Q: The target is the BapA/Bap/LapF family prefix-like domain-containing protein from Klebsiella pneumoniae, possibly just one domain of it, and the binder is a nanobody. Both are numbered straight along the chains shown here.

Target sequence: MKNINITAKDTGVKYTVDGNLVNLNTQSVVVLHIKREDISSFSRQGNDLVLKINDGSTLTLKDFFVNDANGHHSDLVLQDDDSGALWWLEGAGTSDAHYSLISDI

Starting binder sequence: QVQLQESGGGLVQAGGSLRLSCAASGSSISDYSMGWYRQAPGKEREFVATINRLFIAKYADSVKGRFTISRDNAKNTVYLQMNSLKPEDTAVYYCAVGTKFFIYRAEDADYWGQGTQVTVSS

Co-folded model of the target and the binder:
Amino acid sequence: MKNINITAKDTGVKYTVDGNLVNLNTQSVVVLHIKREDISSFSRQGNDLVLKINDGSTLTLKDFFVNDANGHHSDLVLQDDDSGALWWLEGAGTSDAHYSLISDI
Amino acid sequence: QVQLQESGGGLVQAGGSLRLSCAASGSSISDYSMGWYRQAPGKEREFVATINRLFIAKYADSVKGRFTISRDNAKNTVYLQMNSLKPEDTAVYYCAVGTKFFIYRAEDADYWGQGTQVTVSS
């Protein structure tokens, strides 16, 4: 996957990576340029969030579920590049996982 | 309870720059949206910029391209970098926090700072 945008939640420092395995060095906000309907499934594997993409590929966000001192883990946002809509994955790793529209752009 | 303290205001000539800071105490800001508002004499308080806890920023049209909001949760601080200042930017600038995803309106904010004066001379 290309153009994965990462923001460190502690400092606000931003960077971009490509690949199928992303190491999160600190709690982060991860923005993927992909539509919700293009992801077939999510799973939690230890501290990692694993996405299965409809094309048969996988994306692993390592340490996604590692908490900071306040009990917060990383966050995942999907950006629909056609509309600019941002969808936040709430409840990741739980049975209550769902998307919420953050705002119209 | 969150206490907010603005700093960095002052007098600057048109075309100049200022950086406002808002230091929070009492609680971590990591769960809050942060915002900047301003009030000129005889006018209502108006929205300037907000940044939510997912680092998504929004700006009033009058400041887009000139102002940048940022947050440093480790320092419990939000910033407003103001470039290309104009006389119409003259106001008291207020920092605010709230639990809504965006705090566009003053009623969306839960806690307010005391304000810092920004004066832009021609």

A: Every structure and binding outcome discussed here is computed, not measured, and may turn out to be wrong.

Q: The first step makes three changes to the starting design: D31N in CDR1 and L54P/F55Q in CDR2. What is the expected binding outcome of D31N/L54P/F55Q?

A: Probably much diminished binding. In the starting design, the binder's D31 hydrogen-bonds to the target's H72, L54 packs against V29, D75 and W88, and F55 rests on T7, K9 and G12. With the changes, the model finds no placement it can trust, so no new contacts can be read. F55Q swaps an aromatic ring for a polar chain, which may contribute, but the three changes can't be separated. The starting design remains the working design.

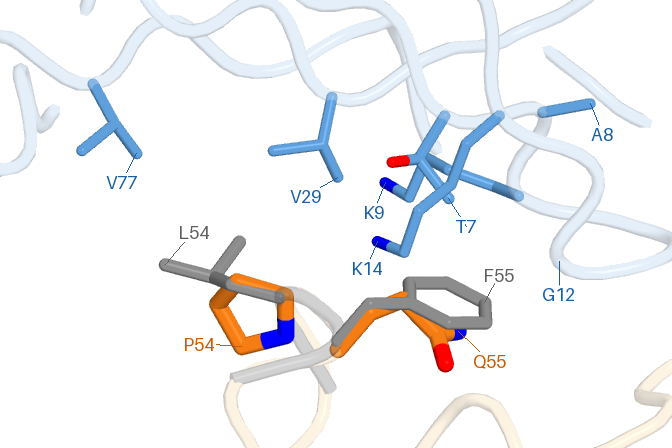
Close-up of L54P and F55Q laid onto the earlier design's pose, with old side chains in gray, new ones in orange and target residues, including T7, K9, G12 and V29, in blue. Each close-up shows one of several predicted models, with close polar atoms joined by dashes; the text goes by what most predictions agree on, which may be fewer bonds.

Q: The next step tries D31S in CDR1, I56F in CDR2 and Y104E in CDR3. Is the D31S/I56F/Y104E variant a weaker or stronger partner for the target?

A: Stronger, it appears from the prediction. S31 keeps the hydrogen bond to the target's H72. I56 sits on the target's L86 and I102; F56 holds both and adds V77. Position 104 has no steady target contact before or after, while the binder's S30 gains a hydrogen bond to N70. The larger ring at 56 plausibly covers more hydrophobic surface, though the changes arrive together and none earns sole credit. All three carry forward into the working design.

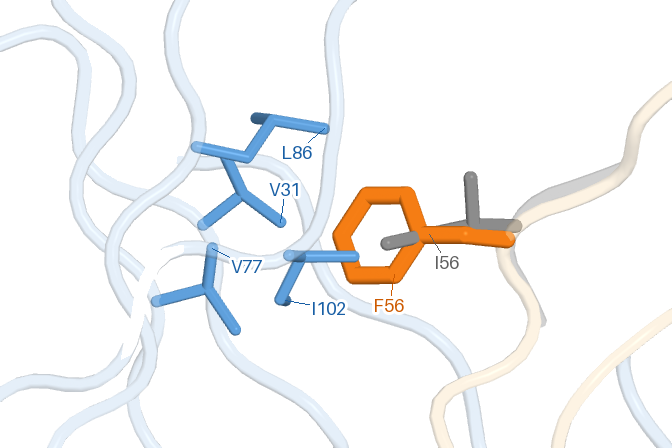
Close-up of I56F with the target's V31, V77, L86 and I102.

Q: Now a single change in CDR3, F102Y. How would it alter the interaction with the target?

A: It is predicted to weaken it. F102 packs against the target's I102, which happens to share its number, and Y102 still does. What disappears is the hydrogen bond between the binder's S30 and the target's N70. The added hydroxyl brings polarity close to a greasy isoleucine, a possible reason for the loss. F102 stays in the working design.

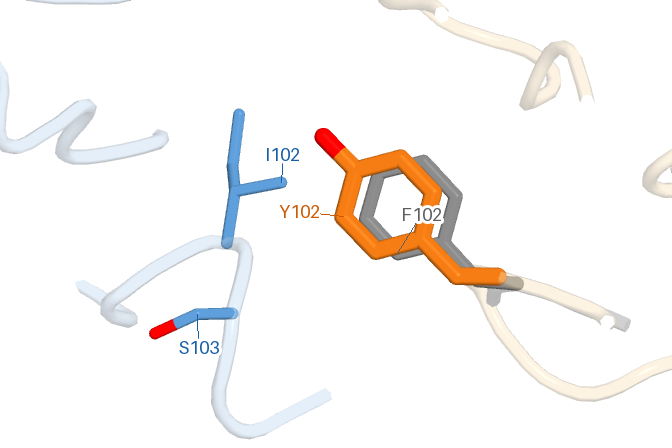
Close-up of F102Y with the target's I102 and S103.

Q: The next step returns to CDR1 with S31T alone. What is its expected binding outcome?

A: Probably diminished binding. S31 hydrogen-bonds to the target's H72, but T31 makes no steady contact with the target, and the nearby bond from S30 to N70 goes too. Threonine also carries a hydroxyl, so the extra bulk of its methyl group may be what this spot tolerates poorly. The working design keeps S31.

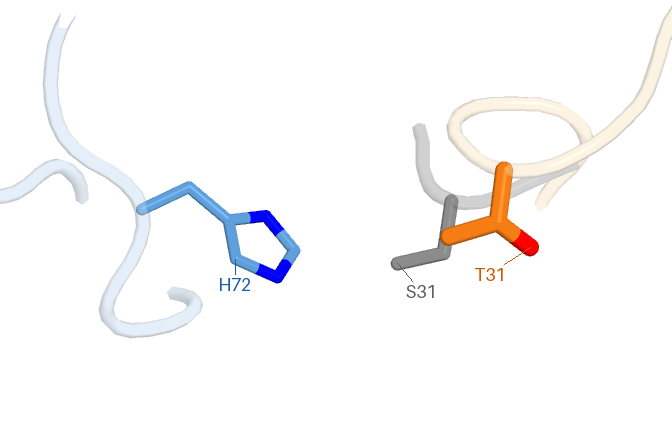
Close-up of S31T with the target's H72.

Q: Next come S31Q in CDR1, K58L in CDR2 and F102I in CDR3. Is the S31Q/K58L/F102I variant a weaker or stronger partner?

A: Weaker, it appears, and by a wide margin in the prediction. Beforehand, S31 bonds to the target's H72, K58 only grazes S103, and F102 lies on I102. Afterward, the modelled complex is too uncertain to say where any of the new side chains go. F102I gives up an aromatic ring at a contact position, which may matter, but nothing here isolates it. None of the three is kept.

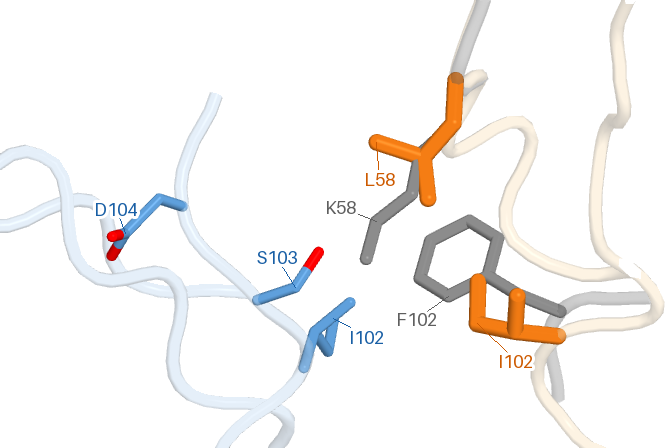
Close-up of K58L and F102I laid onto the earlier design's pose, with the target's I102, S103 and D104.

Q: The following step combines S31D in CDR1, F56I in CDR2 and F101L in CDR3. How would S31D/F56I/F101L change the interaction with the target?

A: The prediction is that it would weaken it. D31 holds on to the target's H72. I56, however, keeps only L86, where F56 also reaches V77 and I102, and L101 keeps I102 but loses W88. The S30 bond to N70 is lost as well. Two smaller side chains probably cover less of the hydrophobic surface, though their shares can't be divided. The working design is unchanged.

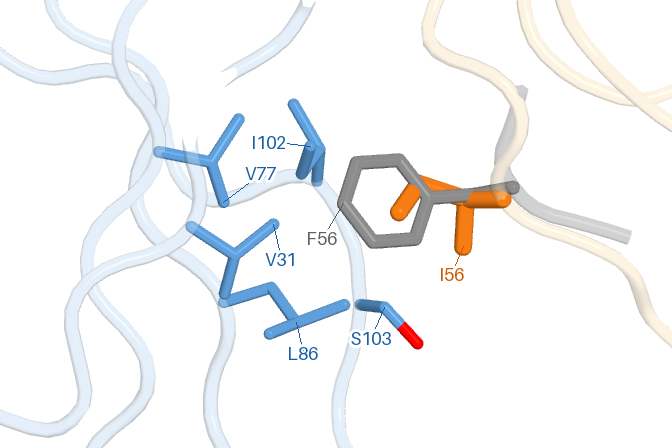
Close-up of F56I with the target's V31, V77, L86, I102 and S103.

Q: Now F55Y, a lone change in CDR2. What is the expected binding outcome?

A: Probably diminished binding, even though this residue gains contacts. Y55 still packs against the target's T7, K9 and G12, and its side chain adds hydrogen bonds to the backbone of K9 and G12. Meanwhile, two framework residues of the binder lose packing: D72 on the target's T11 and N73 on its D10. Those losses may offset the new bonds, but the contacts don't settle the matter. F55 stays.

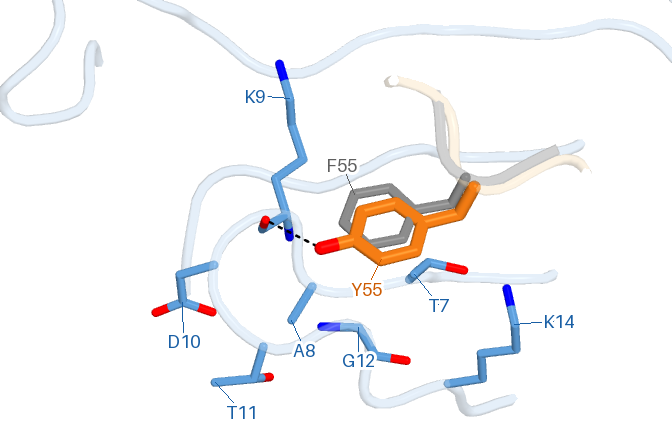
Close-up of F55Y with target residues including T7, K9, D10, T11 and G12.

Q: The next step makes the same kind of swap in CDR3, F101Y. Is this variant a weaker or stronger partner for the target?

A: Weaker, it appears, and the predicted drop is large. Y101 keeps F101's packing on the target's W88 and I102 and adds I105. Elsewhere, though, S30 loses its bond to N70, D72 its packing on T11, and the neighboring F102 its packing on I102. The new hydroxyl may sit poorly in such hydrophobic surroundings, but the contacts alone don't account for so big a fall. The working design keeps F101.

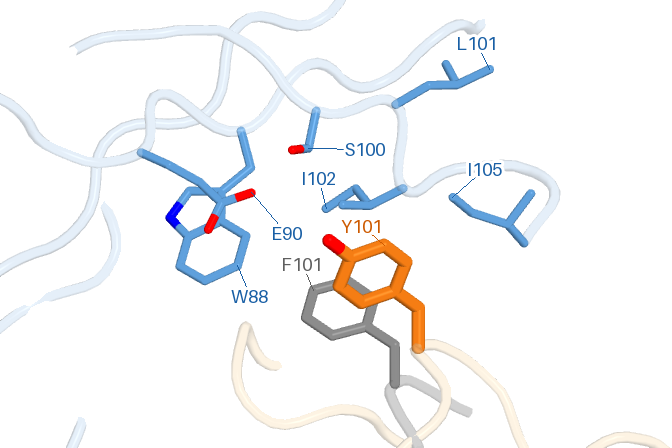
Close-up of F101Y with target residues including W88, E90, I102 and I105.

Q: Next are R53K in CDR2 and F101M/I103L in CDR3. How would R53K/F101M/I103L change the interaction?

A: It is expected to strengthen it. K53 packs against the target's W88 just as R53 does. M101 keeps I102 but gives up W88, and position 103 has no steady target contact either way. The unchanged L54 gains I102, while the S30 bond to N70 and the packing of D72 on T11 are lost. That balance doesn't clearly explain the gain, and no single change can claim it. All three join the working design.

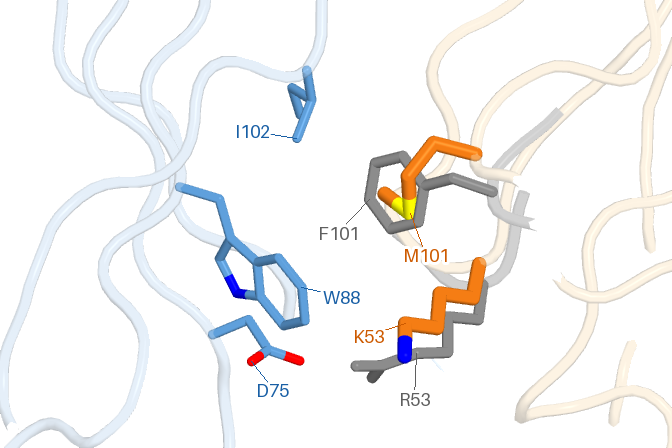
Close-up of R53K and F101M with the target's D75, W88 and I102.

Q: From there, the next step tries Y32N in CDR1, F56I in CDR2 and M101L in CDR3. What is the expected binding outcome of Y32N/F56I/M101L?

A: Probably much diminished binding. Y32 has no steady contact to lose. F56 now spans the target's V31, V77, L86 and I102, and M101 packs on I102. The prediction gives no dependable pose for the variant, so the fate of those contacts is unknown. Replacing F56 with a smaller side chain may be part of the problem, but the changes come as a set. The working design stands.

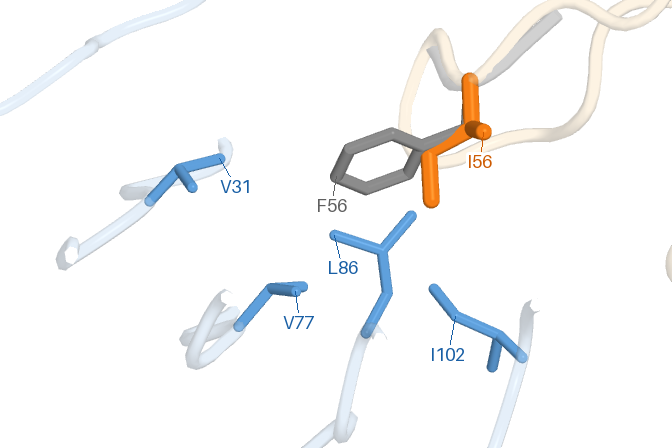
Close-up of F56I laid onto the earlier design's pose, with the target's V31, V77, L86 and I102.

Q: The next step pairs S28K in CDR1 with L54M/F55L in CDR2. Is the S28K/L54M/F55L variant weaker or stronger?

A: Much weaker, it appears from the prediction. S28 makes only slight contact with the target's N70. L54 packs on V29, D75, W88 and I102, and F55 on T7, K9 and G12. Once again the model can't place the variant with confidence. Both CDR2 replacements remain hydrophobic, so greasiness alone may not be enough here; F55L also loses a ring. Which change does the harm is unresolved, and none is kept.

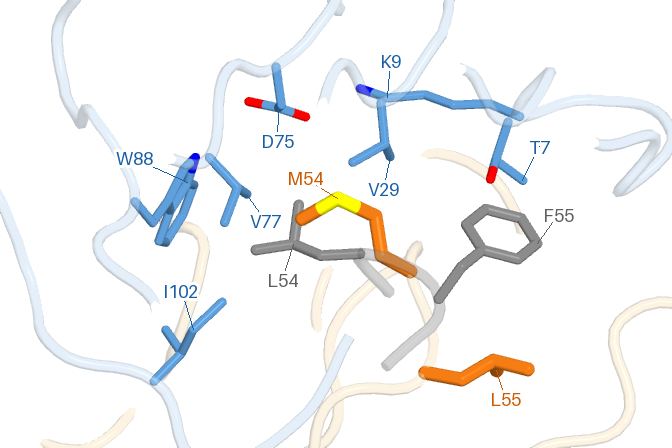
Close-up of L54M and F55L with target residues including T7, K9, V29, W88 and I102.

Q: Now S30R in CDR1 with L54W/F56M in CDR2. How would S30R/L54W/F56M change the interaction with the target?

A: It would weaken it, by prediction, and the binder settles in a different pose. S30 lightly touches the target's N70 and H72, whereas R30 packs on W88. W54 keeps all of L54's contacts and adds V77 and I105. M56, by contrast, leaves V31, V77, L86 and I102 and lands on K9. Losing that hydrophobic anchor may outweigh what W54 gains, but the shifted pose blurs any one-to-one comparison. The working design is unchanged.

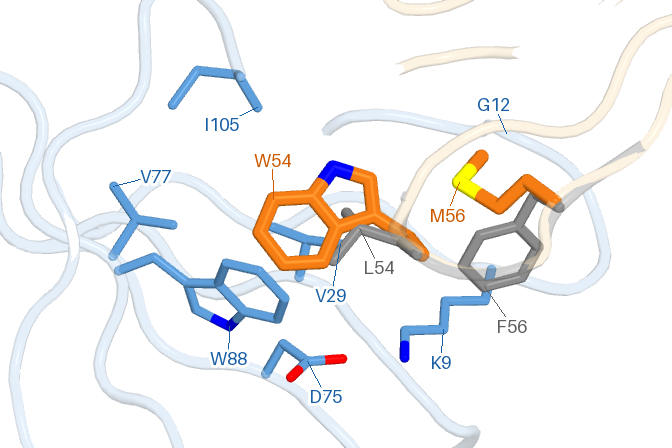
Close-up of L54W and F56M, with the old binder laid onto the new pose and target residues including K9, V29, V77, W88 and I105.

Q: The next step is a single change in CDR3, M101W. What is the expected binding outcome?

A: Probably improved binding. M101 packs only on the target's I102. W101 packs on W88, I102 and S103, and its backbone hydrogen-bonds to D104. Its neighbors join in: K100 packs on D104, and the backbone of F102 also bonds to D104. A large aromatic side chain offers more surface here than methionine, a likely reason for the gain. Because the change is made alone, the predicted improvement belongs to it. W101 enters the working design.

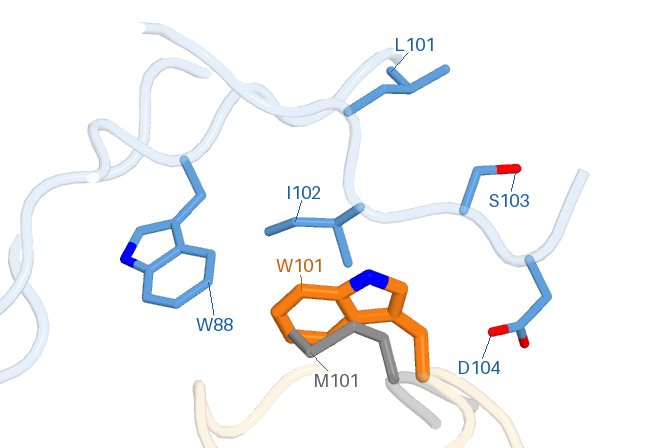
Close-up of M101W with the target's W88, L101, I102, S103 and D104.

Q: Next, S31N in CDR1, F56E in CDR2 and K100L in CDR3. Is the S31N/F56E/K100L variant a weaker or stronger partner?

A: Weaker, it appears, with a large predicted loss. By now S31 only brushes the target's H72, while F56 covers V31, V77, L86 and I102, and K100 lies against D104. The variant's pose is too doubtful to interpret. F56E would set a negative charge where the target is hydrophobic, a plausible source of trouble, though the other two changes can't be cleared. The working design keeps all three original residues.

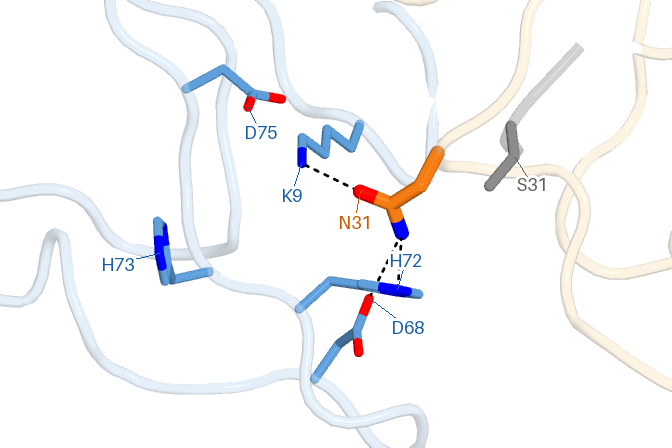
Close-up of S31N with target residues including K9, D68, H72 and D75.

Q: The following step takes K53F/L54F in CDR2 and K100T in CDR3. How would K53F/L54F/K100T change the interaction?

A: It is predicted to weaken it greatly. K53 packs on the target's W88, L54 on V29, D75, W88 and I102, and K100 on D104. No reliable arrangement emerges for the replacements. K100T removes a positive charge next to an acidic residue, which may hurt, but the two added rings in CDR2 are equally open to suspicion. Nothing is carried forward.

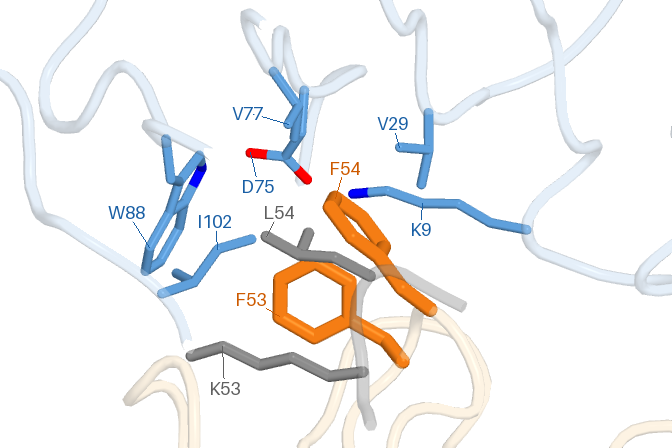
Close-up of K53F and L54F with target residues including V29, D75, W88 and I102.

Q: Now F56S by itself in CDR2. What is the expected binding outcome?

A: Probably much diminished binding. F56 packs on the target's V31, V77, L86 and I102. S56 drops all four, and its side chain instead hydrogen-bonds to the backbone of I105, in a different overall pose. A small polar residue can't replace the hydrophobic cover of a phenylalanine, which likely explains the fall. With only one change made, the predicted loss traces to position 56. F56 stays.

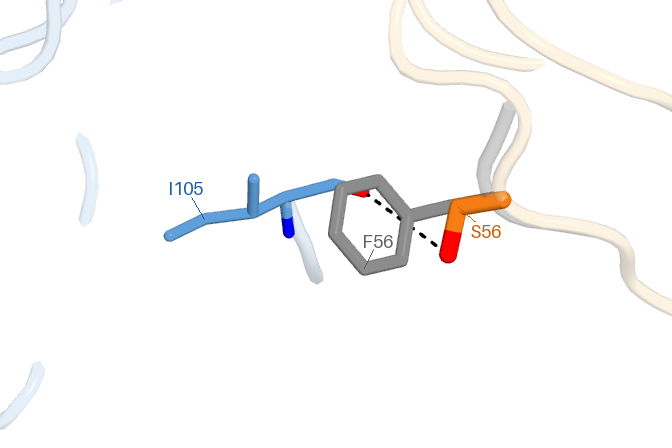
Close-up of F56S, with the old binder laid onto the new pose and the target's I105.

Q: The next step makes three changes in CDR2, K53R/L54I/F56I. Is this variant a weaker or stronger partner for the target?

A: Weaker, it appears, and by a large predicted margin. R53 keeps the target's W88 and adds a salt bridge to E90. I54 still packs on D75 and W88, and its backbone bonds to K9, but it loses V29 and I102. I56 merely skims V29. Beyond the changes, F55 loses T7 and G12, and N73 loses its bond to the backbone of K9. The salt bridge evidently doesn't make up for the thinner hydrophobic packing, though the blame can't be split. The working design holds.

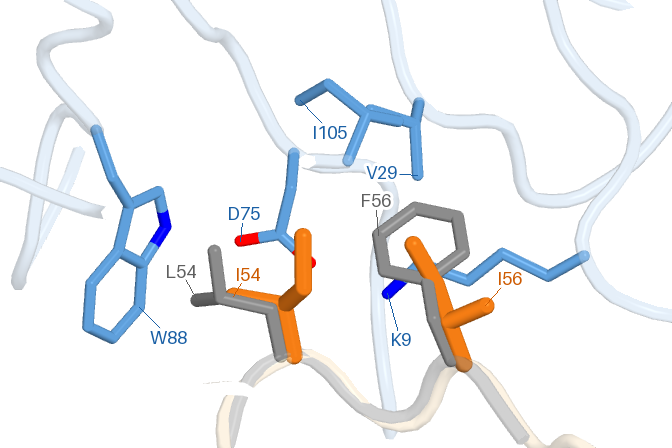
Close-up of L54I and F56I, with the old binder laid onto the new pose and the target's K9, V29, D75, W88 and I105.

Q: Next, another CDR2 trio, L54Y/F55I/F56P. How would it change the interaction?

A: It would weaken it severely, according to the prediction. L54 packs on the target's V29, D75, W88 and I102; F55 on T7, K9, G12 and V29; F56 on V31, V77, L86 and I102. The model offers no convincing pose for the variant. Two phenylalanines give way to smaller, non-aromatic residues, a possible cause, but L54Y is in the mix as well. All three are dropped.

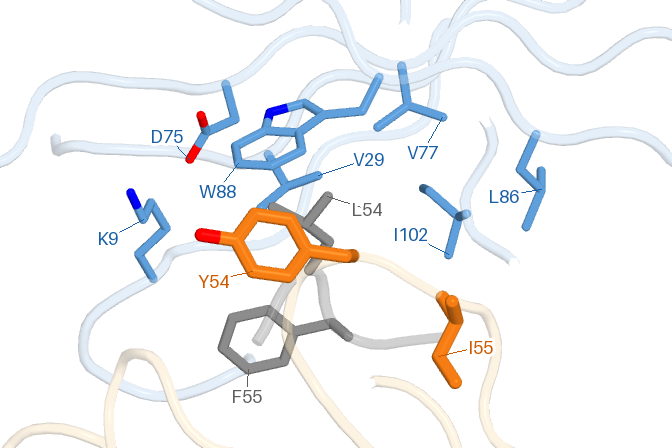
Close-up of L54Y and F55I laid onto the earlier design's pose, with target residues including K9, V29, L86, W88 and I102.

Q: And L54Q alone, again in CDR2? What is the expected binding outcome?

A: Probably much diminished binding. L54 packs on the target's V29, D75, W88 and I102, and with Q54 the predicted pose is no longer trustworthy. Glutamine is polar where leucine is greasy, which probably suits V29, W88 and I102 badly. This time no other change shares the blame. L54 stays.

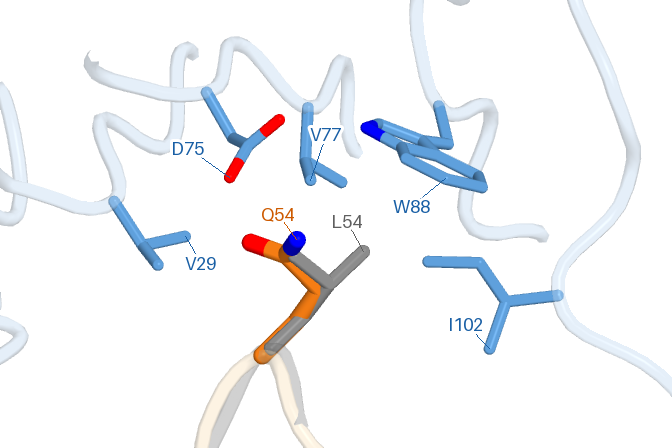
Close-up of L54Q laid onto the earlier design's pose, with the target's V29, D75, V77, W88 and I102.

Q: Which design is best overall?

A: The one reached with M101W, predicted to bind far better than the start. It differs from the starting design by D31S, R53K, I56F, F101W, I103L and Y104E.

Final binder sequence: QVQLQESGGGLVQAGGSLRLSCAASGSSISSYSMGWYRQAPGKEREFVATINKLFFAKYADSVKGRFTISRDNAKNTVYLQMNSLKPEDTAVYYCAVGTKWFLERAEDADYWGQGTQVTVSS

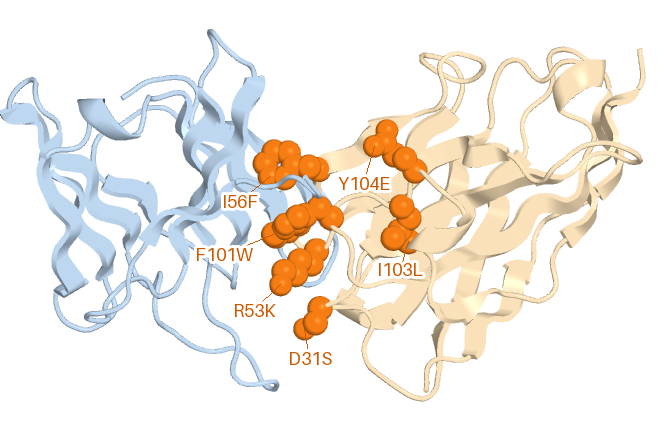
The whole final complex, with the target in pale blue, the binder in pale orange and the side chains that differ from the start as orange spheres.

Q: So what does this target want from a binder?

A: The predictions favor a hydrophobic core from CDR2 and CDR3. Position 56 wants phenylalanine, against the target's V31, V77, L86 and I102: serine alone fails badly, and isoleucine, methionine, glutamate and proline all sit in losing combinations. Position 54 wants leucine. Glutamine alone is very costly there, and no other replacement appears in a winning set, though none of those is tested by itself.

Position 55 favors phenylalanine over T7, K9 and G12, since even tyrosine, with added hydrogen bonds, is predicted to be worse. Position 102 likewise prefers phenylalanine to tyrosine. At 101, tryptophan beats methionine in a clean comparison, yet tyrosine does much worse than phenylalanine, so an aromatic ring alone isn't enough.

Around this core, a lysine at 53 packs on W88, and one at 100 lies beside the acidic D104; the evidence for both is tangled up with other changes. In the framework, N73 and A74 pair with the backbone of D10 and are never varied, so keeping them is simply prudent. Serine at 31 is preferred to threonine, but the CDR1 bonds to H72 and N70 look secondary, as the best design does without them.

What to avoid, then, is polar or undersized side chains at 54 and 56, an added hydroxyl at 55, 101 or 102, and trusting a new hydrogen bond or salt bridge to repay lost hydrophobic packing.